Scientist: The target is a PaaI family thioesterase from Campylobacterales: MGLKEKTHINIIELFTKLLGEKIRDFTLPPPSFEMMQCEIIDFNEAEKSLITKLPVLEQWQNPYGTMQGGMINAAIDNAVGPLSMLVAAPNMTRTIETKLIKAITMDIGFIYVKAKLAEEKKRRLTFEVEVVDENGVVYASSRVVNFIL

The starting antibody Fv, numbered sequentially along each chain, is: VH: EVQLQESGPSLVKPSQTLSLTCSVTGDSSKIDQVSWIRKFPGNKLEYMGYIAGKDFTNYHPSLKSRISITRDTSKNQYYLQLNSVTTEDTATYYCASFTGEVWGAGTTVTVSS VL: DIVLTQSPATLSVTPGDSVSLSCRASQSIRTMLHWYQQKSHESPRLLIKYASESLSGIPSRFSGSGSGTDFTLSINSVETEDFGMYFCQQTLYEPKTFGGGTKLEIK

Predicted complex (target, then binder):
């Protein structure tokens, strides 16, 4: 099944299993995740990877009709955040280093953010991220570093 | 200890709106996410949707165009509204905690002219 | 939608028998499978969560196993109060779905 046809995963249910009664200490789904209309469509616990799907919305466009770089980073962090909570101790984003490879336009429809935990050393987590279309064409790549609290 | 109870009409005419209330009593601080589930004649269960977080809702796709789940936290009540009902909406309706650990007693709604 | 197929549709047993109820998913749902019991005129009761996790207040004769697509609810030494309907539910993919149920009845 290609990226376009994947069913979406219930983020609240994943975190309910992880957090139990402590889930009440969090706002889920996270408001930024909801605002960007993100859906988790894949989670691989063994490979420590996660894929989100989100639409390319008009309100995120720059004057040239392409997705604002800052909004691309928000989409990236909305994939790394859930993944990091599922595969590591409580942690927070320290850096996001993104290369914008191809312009993201509304005619793409949906983008897919593929994140994986590439390295864990002591309290430092390094994630590798790609932003792709339904055919796997890469539009952005990112290296995200989080720090365990 | 927390309890859920559904209330509302037992008979609704086709094309009307079905409105149900789920009241939370006891230790209501343990309930902040509520699901609605219905059981059709013939023992088929359908998960209708839920409300969570900052009034985030998620609905079964077949119901999305006519369902609304809301809440009033000051009254510890959750509401189900289902528009444009047909006889196929005849079922026993339950509210439950999101985890399924606490259920209301259920209320049977018949849709008939 | 994820389809859950429960078998058998009906199990006729004598109290004291041990039984197994099957639930099969149309694609992997990992361990996000839950078992409910519903007796006549009662609401559903959660027996097992996450395929195999027990709950407080549920008799130890109920146990669950499986992952991926194949899941089993086992009842060791059925008691008279156990007769009724049993449903599996998956919660990994939206929409959440239930199986068609297995009726456990007295022989």
């Amino acid at each position: 099944m290609g990226l376009k046809e994947k069913t979406h995963i219930n983020i609240i249910e994943l975190f309910t299993k992880l957090l139990g009664e402590k889930i009440r200490d969090f706002t889920l789904p996270p408001p930024s995740f909801e605002m960007m209309q993100c859906e988790i469509i894949d989670f691989n616990e063994a490979e420590k990877s996660l894929i989100t799907k989100l639409p390319v919305l008009e309100q995120w466009q720059n004057p040239y009709g392409t997705m604002q770089g800052g909004m691309i980073n928000a989409a990236i962090d909305n994939a790394v955040g859930p993944l990091s909570m599922l595969v590591a101790a409580p942690n927070m984003t320290r850096t996001i280093e993104t290369k914008l490879i191809k312009a993201i336009t509304m005619d793409i429809g949906f983008i897919y953010v593929k994140a994986k935990l590439a390295e864990e050393k002591k309290r430092r987590l390094t994630f590798e991220v790609e932003v792709v279309d339904e055919n796997g064409v890469v539009y952005a790549s990112s290296r995200v570093v989080n720090f365990i609290l | 200890e927390v309890q859920l109870q559904e209330s509302g009409p037992s008979l609704v005419k086709p094309s009307q709106t079905l409105s149900l209330t789920c009241s939370v009593t006891g230790d209501s601080s343990k309930i902040d996410q509520v699901s609605w589930i219905r059981k059709f004649p013939g023992n088929k269960l359908e998960y209708m949707g839920y409300i969570a977080g900052k009034d985030f809702t998620n609905y079964h796709p077949s119901l999305k165009s006519r369902i609304s789940i809301t809440r009033d936290t000051s009254k510890n009540q959750y509401y189900l509204q289902l528009n444009s009902v047909t006889t196929e909406d005849t079922a026993t309706y339950y509210c439950a905690s999101f985890t399924g650990e606490v259920w209301g007693a259920g209320t049977t709604v018949t849709v008939s002219s | 939608d994820i389809v859950l197929t429960q078998s058998p549709a009906t199990l006729s047993v004598t109290p004291g028998d041990s039984v197994s109820l099957s639930c099969r998913a149309s694609q992997s749902i990992r361990t996000m499978l839950h078992w409910y019991q519903q007796k006549s005129h009662e609401s559903p009761r959660l027996l097992i969560k996450y395929a195999s996790e027990s709950l407080s207040g549920i008799p130890s004769r109920f146990s669950g196993s499986g992952s991926g697509t194949d899941f089993t609810l086992s009842i060791n030494s059925v008691e008279t109060e156990d007769f009724g309907m049993y449903f599996c539910q998956q919660t990994l993919y939206e929409p959440k779905t239930f199986g068609g149920g297995t009726k456990l009845e007295i022989k």

All structures and binding effects here are computed predictions, not measurements.

What does glutamine do in place of heavy Gly53, which grazes target Leu28?

Colleague: The modelled interface improves, making this the running best. Glutamine hydrogen-bonds to the backbone of target Phe26, probably anchoring a loop that glycine could hardly reach.

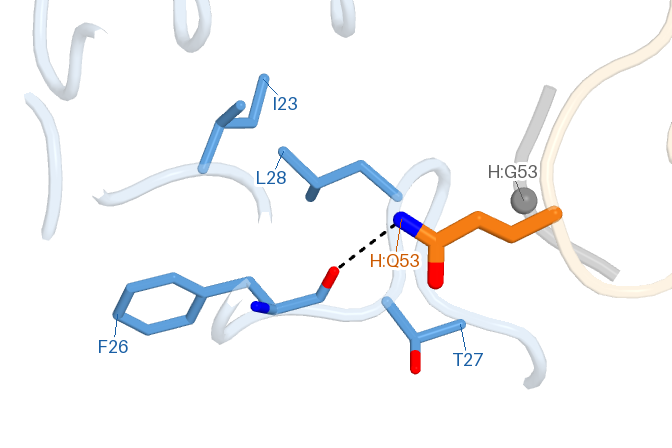
Glutamine (orange) in place of heavy Gly53 (gray), with target Ile23, Phe26, Thr27 and Leu28 (blue). Throughout, dashed lines are the polar contacts of just the one model drawn; some don't hold up in repeat predictions, and the text doesn't count them.

Scientist: Next come tyrosines in place of heavy Phe56, which rests against target Pro29 and Glu34, and light Met32, which contacts target Glu13.

Colleague: The pair is expected to help and carries forward. Heavy Tyr56 adds target Ile12, while light Tyr32 spans target Glu13, Leu14 and Lys17. Broader helix coverage may explain the gain, though this design cannot separate the swaps.

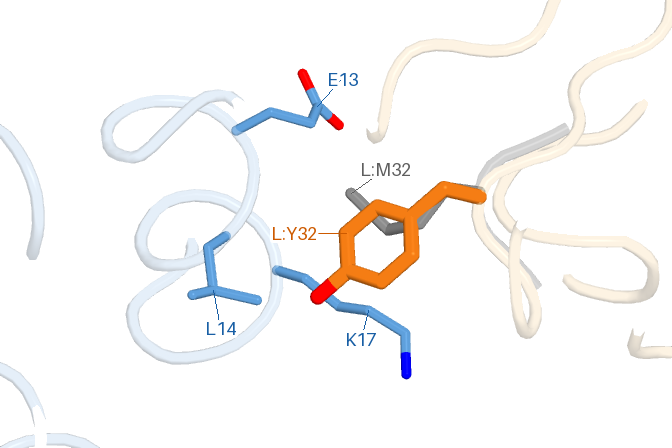
Tyrosine in place of light Met32, with target Glu13, Leu14 and Lys17.

Scientist: And aspartate in place of heavy Gln33, which just brushes target Ile12?

Colleague: That design is far less likely to bind, by the model. Aspartate brushes the same residue, so the contacts don't explain the drop.

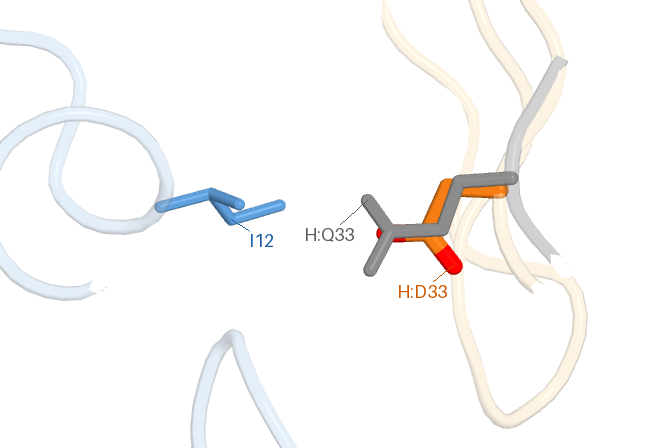
Aspartate in place of heavy Gln33, with target Ile12.

Scientist: Heavy Ser29 hardly reaches target Arg24. What about tyrosine in its place?

Colleague: The modelled interface is about as good, so serine stays. Tyrosine remains peripheral, and heavy Asp32 loses its salt bridge to target Arg24, apparently at little cost.

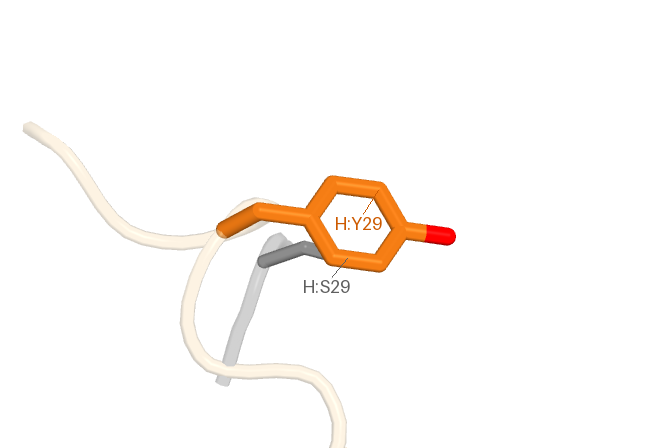
Tyrosine in place of heavy Ser29, with no target residue near enough to draw.

Scientist: Take glutamate in place of light Tyr50 and asparagine in place of light Thr91. Both originals hydrogen-bond to target Glu13, and the tyrosine lies against target Lys17.

Colleague: Together they are expected to hurt badly. The model cannot place the antibody reliably. An acid near target Glu13 may be repelled, but either swap could be responsible.

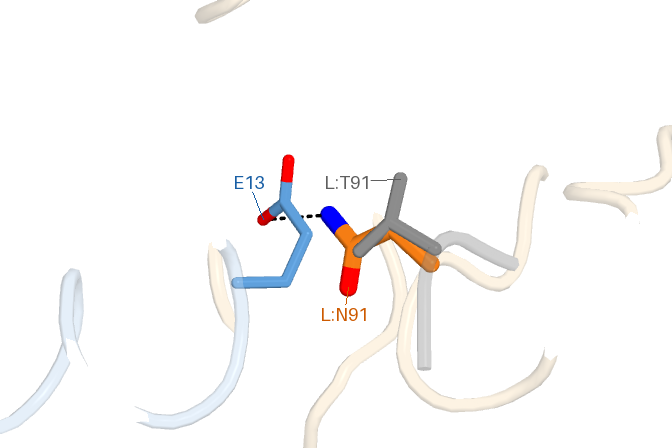
Asparagine in place of light Thr91, with target Glu13.

Scientist: Now asparagine in place of heavy Asp32, which pairs with target Arg24, plus phenylalanines in place of heavy Tyr50, against target Ile12, and light Tyr93, against target Thr7 and Ile9?

Colleague: Binding is about equally likely, by the model, and the running best stands. Both rings keep their contacts, suggesting their hydroxyls are dispensable. The salt bridge goes, as do light Glu94's side-chain hydrogen bonds, perhaps offset by new packing from heavy Gln53 and Phe98.

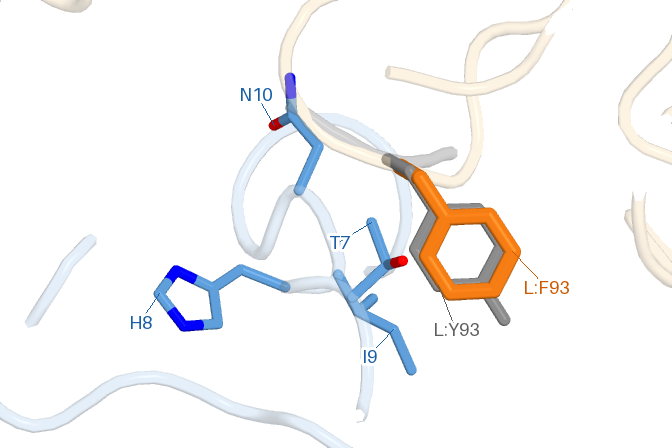
Phenylalanine in place of light Tyr93, with target Thr7 through Asn10.

Scientist: What about asparagine in place of light Tyr50, the partner of target Glu13 and Lys17?

Colleague: The modelled interface deteriorates sharply. Asparagine still meets target Lys17 but loses the hydrogen bond to Glu13, probably because it is too short.

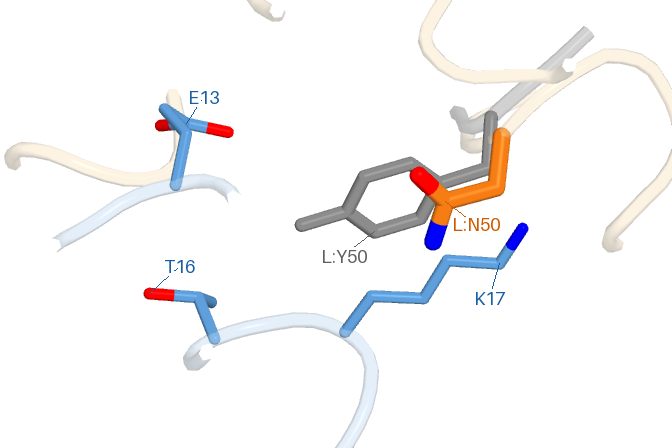
Asparagine in place of light Tyr50, with target Glu13, Thr16 and Lys17.

Scientist: Consider serine in place of that same tyrosine, isoleucine in place of heavy Ser29, near target Arg24, and valine in place of light Leu92, which touches target Ile9 and shares a backbone hydrogen bond with target Asn10.

Colleague: By the model, this design is much less likely to bind. Valine keeps the backbone bond but loses the packing, serine loses the bond to target Glu13, and isoleucine stays peripheral. The missing tyrosine is a plausible cause, though not isolated here.

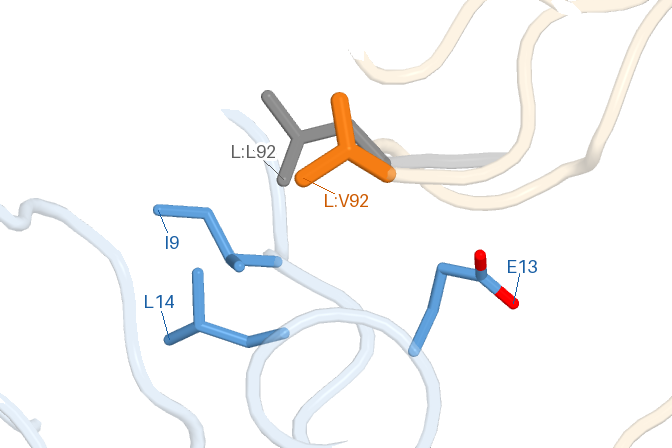
Valine in place of light Leu92, with target Ile9, Glu13 and Leu14.

Scientist: Heavy Lys54 contacts target Thr27; heavy Tyr56, target Ile12, Pro29 and Glu34; and light Tyr32, target Glu13, Leu14 and Lys17. What if asparagine, tryptophan and histidine take their respective places?

Colleague: That combination is expected to hurt severely. No dependable bound arrangement emerges, leaving no contacts to show which swap is responsible.

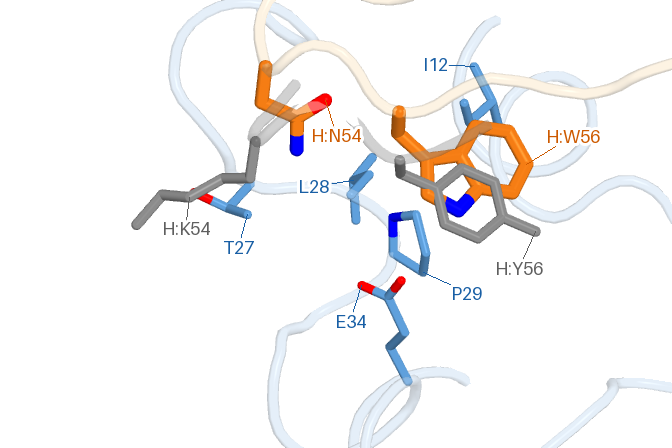
Tryptophan and asparagine in place of heavy Tyr56 and Lys54, with target Ile12, Thr27, Pro29 and Glu34.

Scientist: And glutamate in place of light Thr91, which nestles against target Glu13 and hydrogen-bonds to it?

Colleague: Binding becomes far less likely, by the model, and the antibody's placement is uncertain. Presumably, trading a small hydrogen-bond donor for an acid forces two negative charges together.

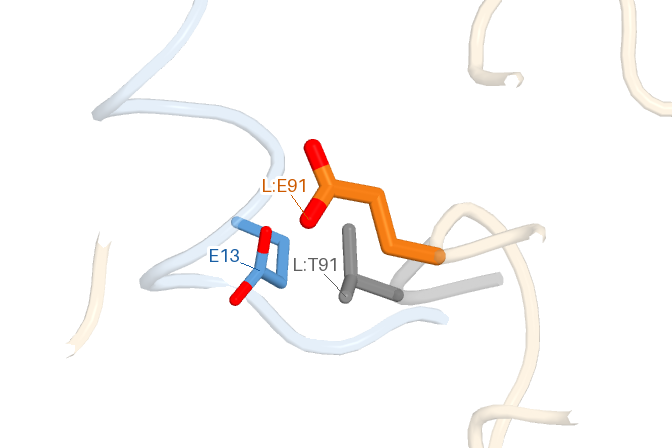
Glutamate in place of light Thr91, with target Glu13.

Scientist: Heavy Phe98 leans on target Ile12. How does tryptophan fare in its place?

Colleague: It is expected to help, and joins the running best. Tryptophan covers target Asn10, Ile12, Glu13 and Thr16, hydrogen-bonding to the last. Its larger ring and NH donor seem to outweigh a lost salt bridge between light Lys96 and target Glu13.

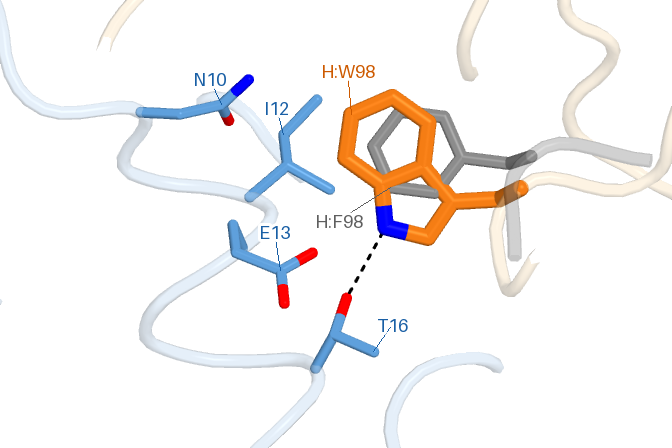
Tryptophan in place of heavy Phe98, with target Asn10, Ile12, Glu13 and Thr16.

Scientist: What about phenylalanine back in place of heavy Tyr56, now against target Pro29 and Glu34?

Colleague: Little change is expected, so tyrosine stays. Phenylalanine makes the same contacts, suggesting the ring is what counts and hinting that the earlier paired gain owes more to light Tyr32.

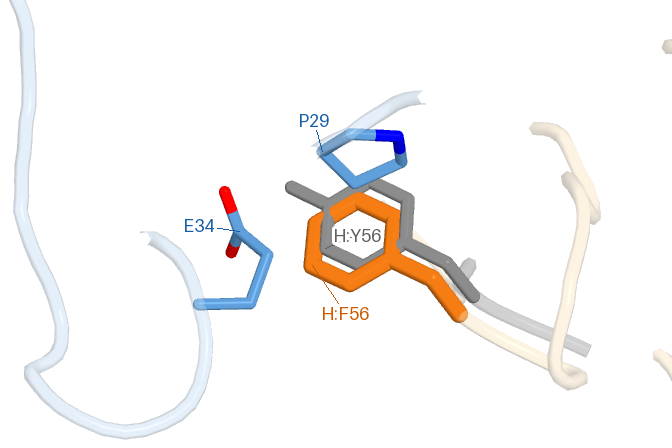
Phenylalanine in place of heavy Tyr56, with target Pro29 and Glu34.

Scientist: Next is asparagine in place of heavy Trp98, which covers the helix around target Glu13, with proline in place of light Thr31, which skims target Lys17.

Colleague: The modelled interface deteriorates. Asparagine makes no lasting contact, while target Lys17 gains packing from proline and a salt bridge from light Glu53. Losing the large ring probably outweighs those gains, though proline may contribute to the drop.

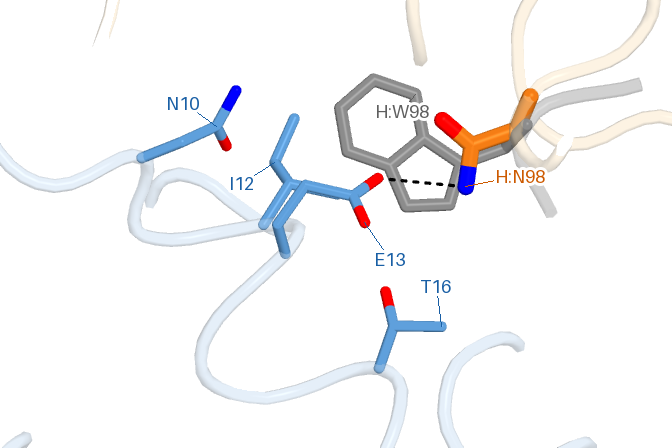
Asparagine in place of heavy Trp98, with target Asn10, Ile12, Glu13 and Thr16.

Scientist: And glutamine in place of light Tyr50, which hydrogen-bonds to target Glu13 and lies against both it and Lys17?

Colleague: That is expected to hurt. Glutamine only grazes both, and heavy Trp98 loses its bond to target Thr16, although light Lys96 regains its salt bridge. A flexible amide apparently cannot substitute for a ring that packs while positioning a hydroxyl.

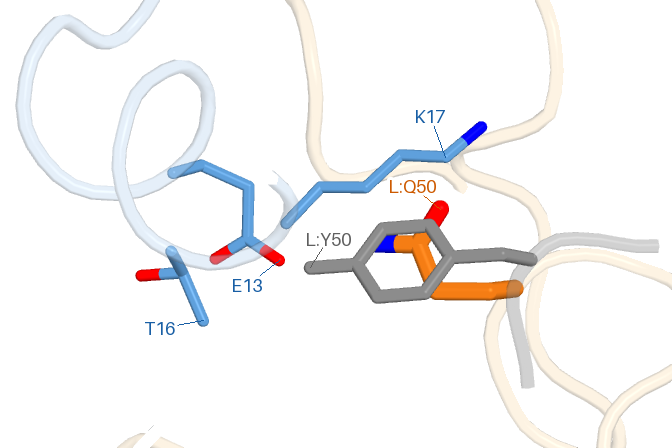
Glutamine in place of light Tyr50, with target Glu13, Thr16 and Lys17.

Scientist: Consider asparagine in place of heavy Asp32, now scarcely reaching target Arg24; arginine in place of heavy Lys54, against target Thr27; and aspartate in place of light Thr31, skimming target Lys17.

Colleague: This design is more likely to bind, by the model, and becomes the running best. Arginine meets target Pro31 and forms a salt bridge with Glu34, aspartate forms one with target Lys17, and asparagine stays marginal. Complementary charges are the likely reason, though no swap earns individual credit.

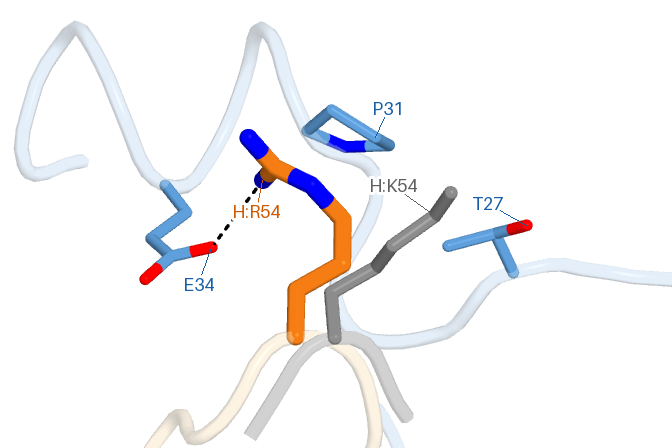
Arginine in place of heavy Lys54, with target Thr27, Pro31 and Glu34.

Scientist: What happens with asparagine in place of heavy Tyr50, which sits against target Ile12?

Colleague: The modelled interface deteriorates. Asparagine has no stable target contact, and new backbone bonds to target Arg24 apparently don't compensate. The target's nonpolar Ile12 probably prefers a ring beside it.

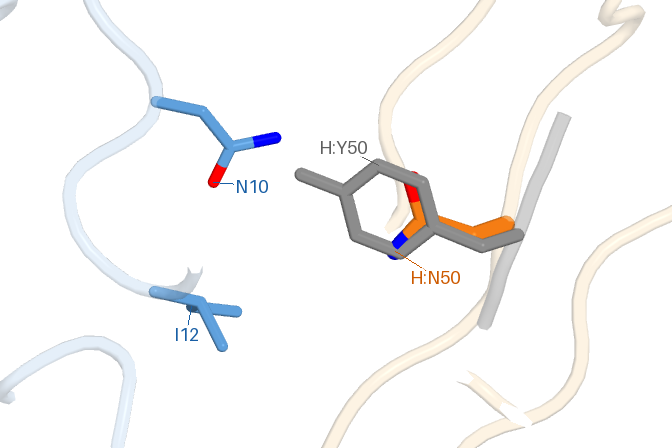
Asparagine in place of heavy Tyr50, with target Asn10 and Ile12.

Scientist: And tyrosine in place of light Arg30, which lies along target Phe43 and hydrogen-bonds to its backbone?

Colleague: It is expected to make little difference, so arginine stays. Tyrosine only brushes that residue, suggesting this edge contact contributes little.

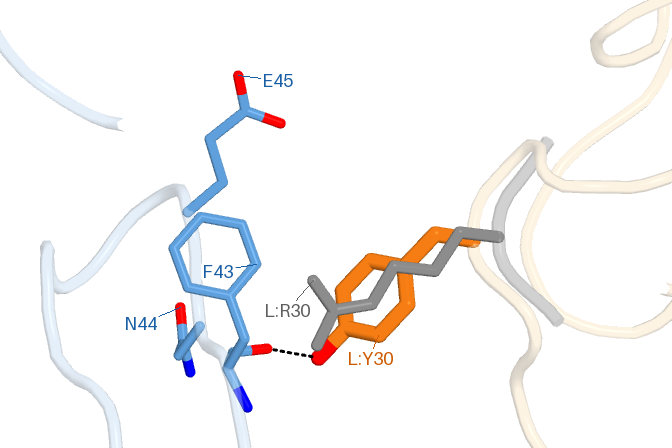
Tyrosine in place of light Arg30, with target Phe43, Asn44 and Glu45.

Scientist: Which design is best overall?

Colleague: The one carrying heavy Asn32, Gln53, Arg54, Tyr56 and Trp98, with light Asp31 and Tyr32. By the model, it is far more likely to bind than the start, and its interface is confidently predicted: VH: EVQLQESGPSLVKPSQTLSLTCSVTGDSSKINQVSWIRKFPGNKLEYMGYIAQRDYTNYHPSLKSRISITRDTSKNQYYLQLNSVTTEDTATYYCASWTGEVWGAGTTVTVSS VL: DIVLTQSPATLSVTPGDSVSLSCRASQSIRDYLHWYQQKSHESPRLLIKYASESLSGIPSRFSGSGSGTDFTLSINSVETEDFGMYFCQQTLYEPKTFGGGTKLEIK

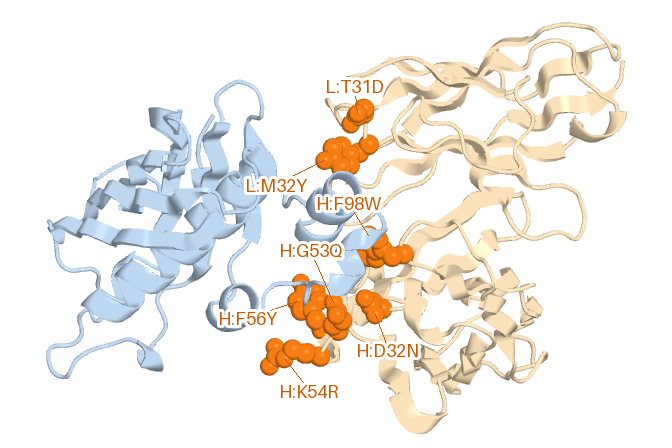
The final complex, with the target pale blue, the binder pale orange and changed side chains as orange spheres.

Scientist: So what does this target want from a binder?

Colleague: The predictions favor aromatic rings and hydrogen-bond donors around the target helix from Ile12 to Lys17: tryptophan at heavy 98, a ring at heavy 50, tyrosines at light 32 and 50, and threonine at light 91. Light 92 to 94 hold the preceding target loop through backbone bonds and a ring.

Farther out, they favor heavy Gln53 reaching the target backbone and accept either tyrosine or phenylalanine at heavy 56. Heavy Arg54 and light Asp31, favored only within a combined swap, match the charges of target Glu34 and Lys17.

They argue against acids at light 91 or heavy 33, and against small polar side chains in place of the central rings, especially light Tyr50.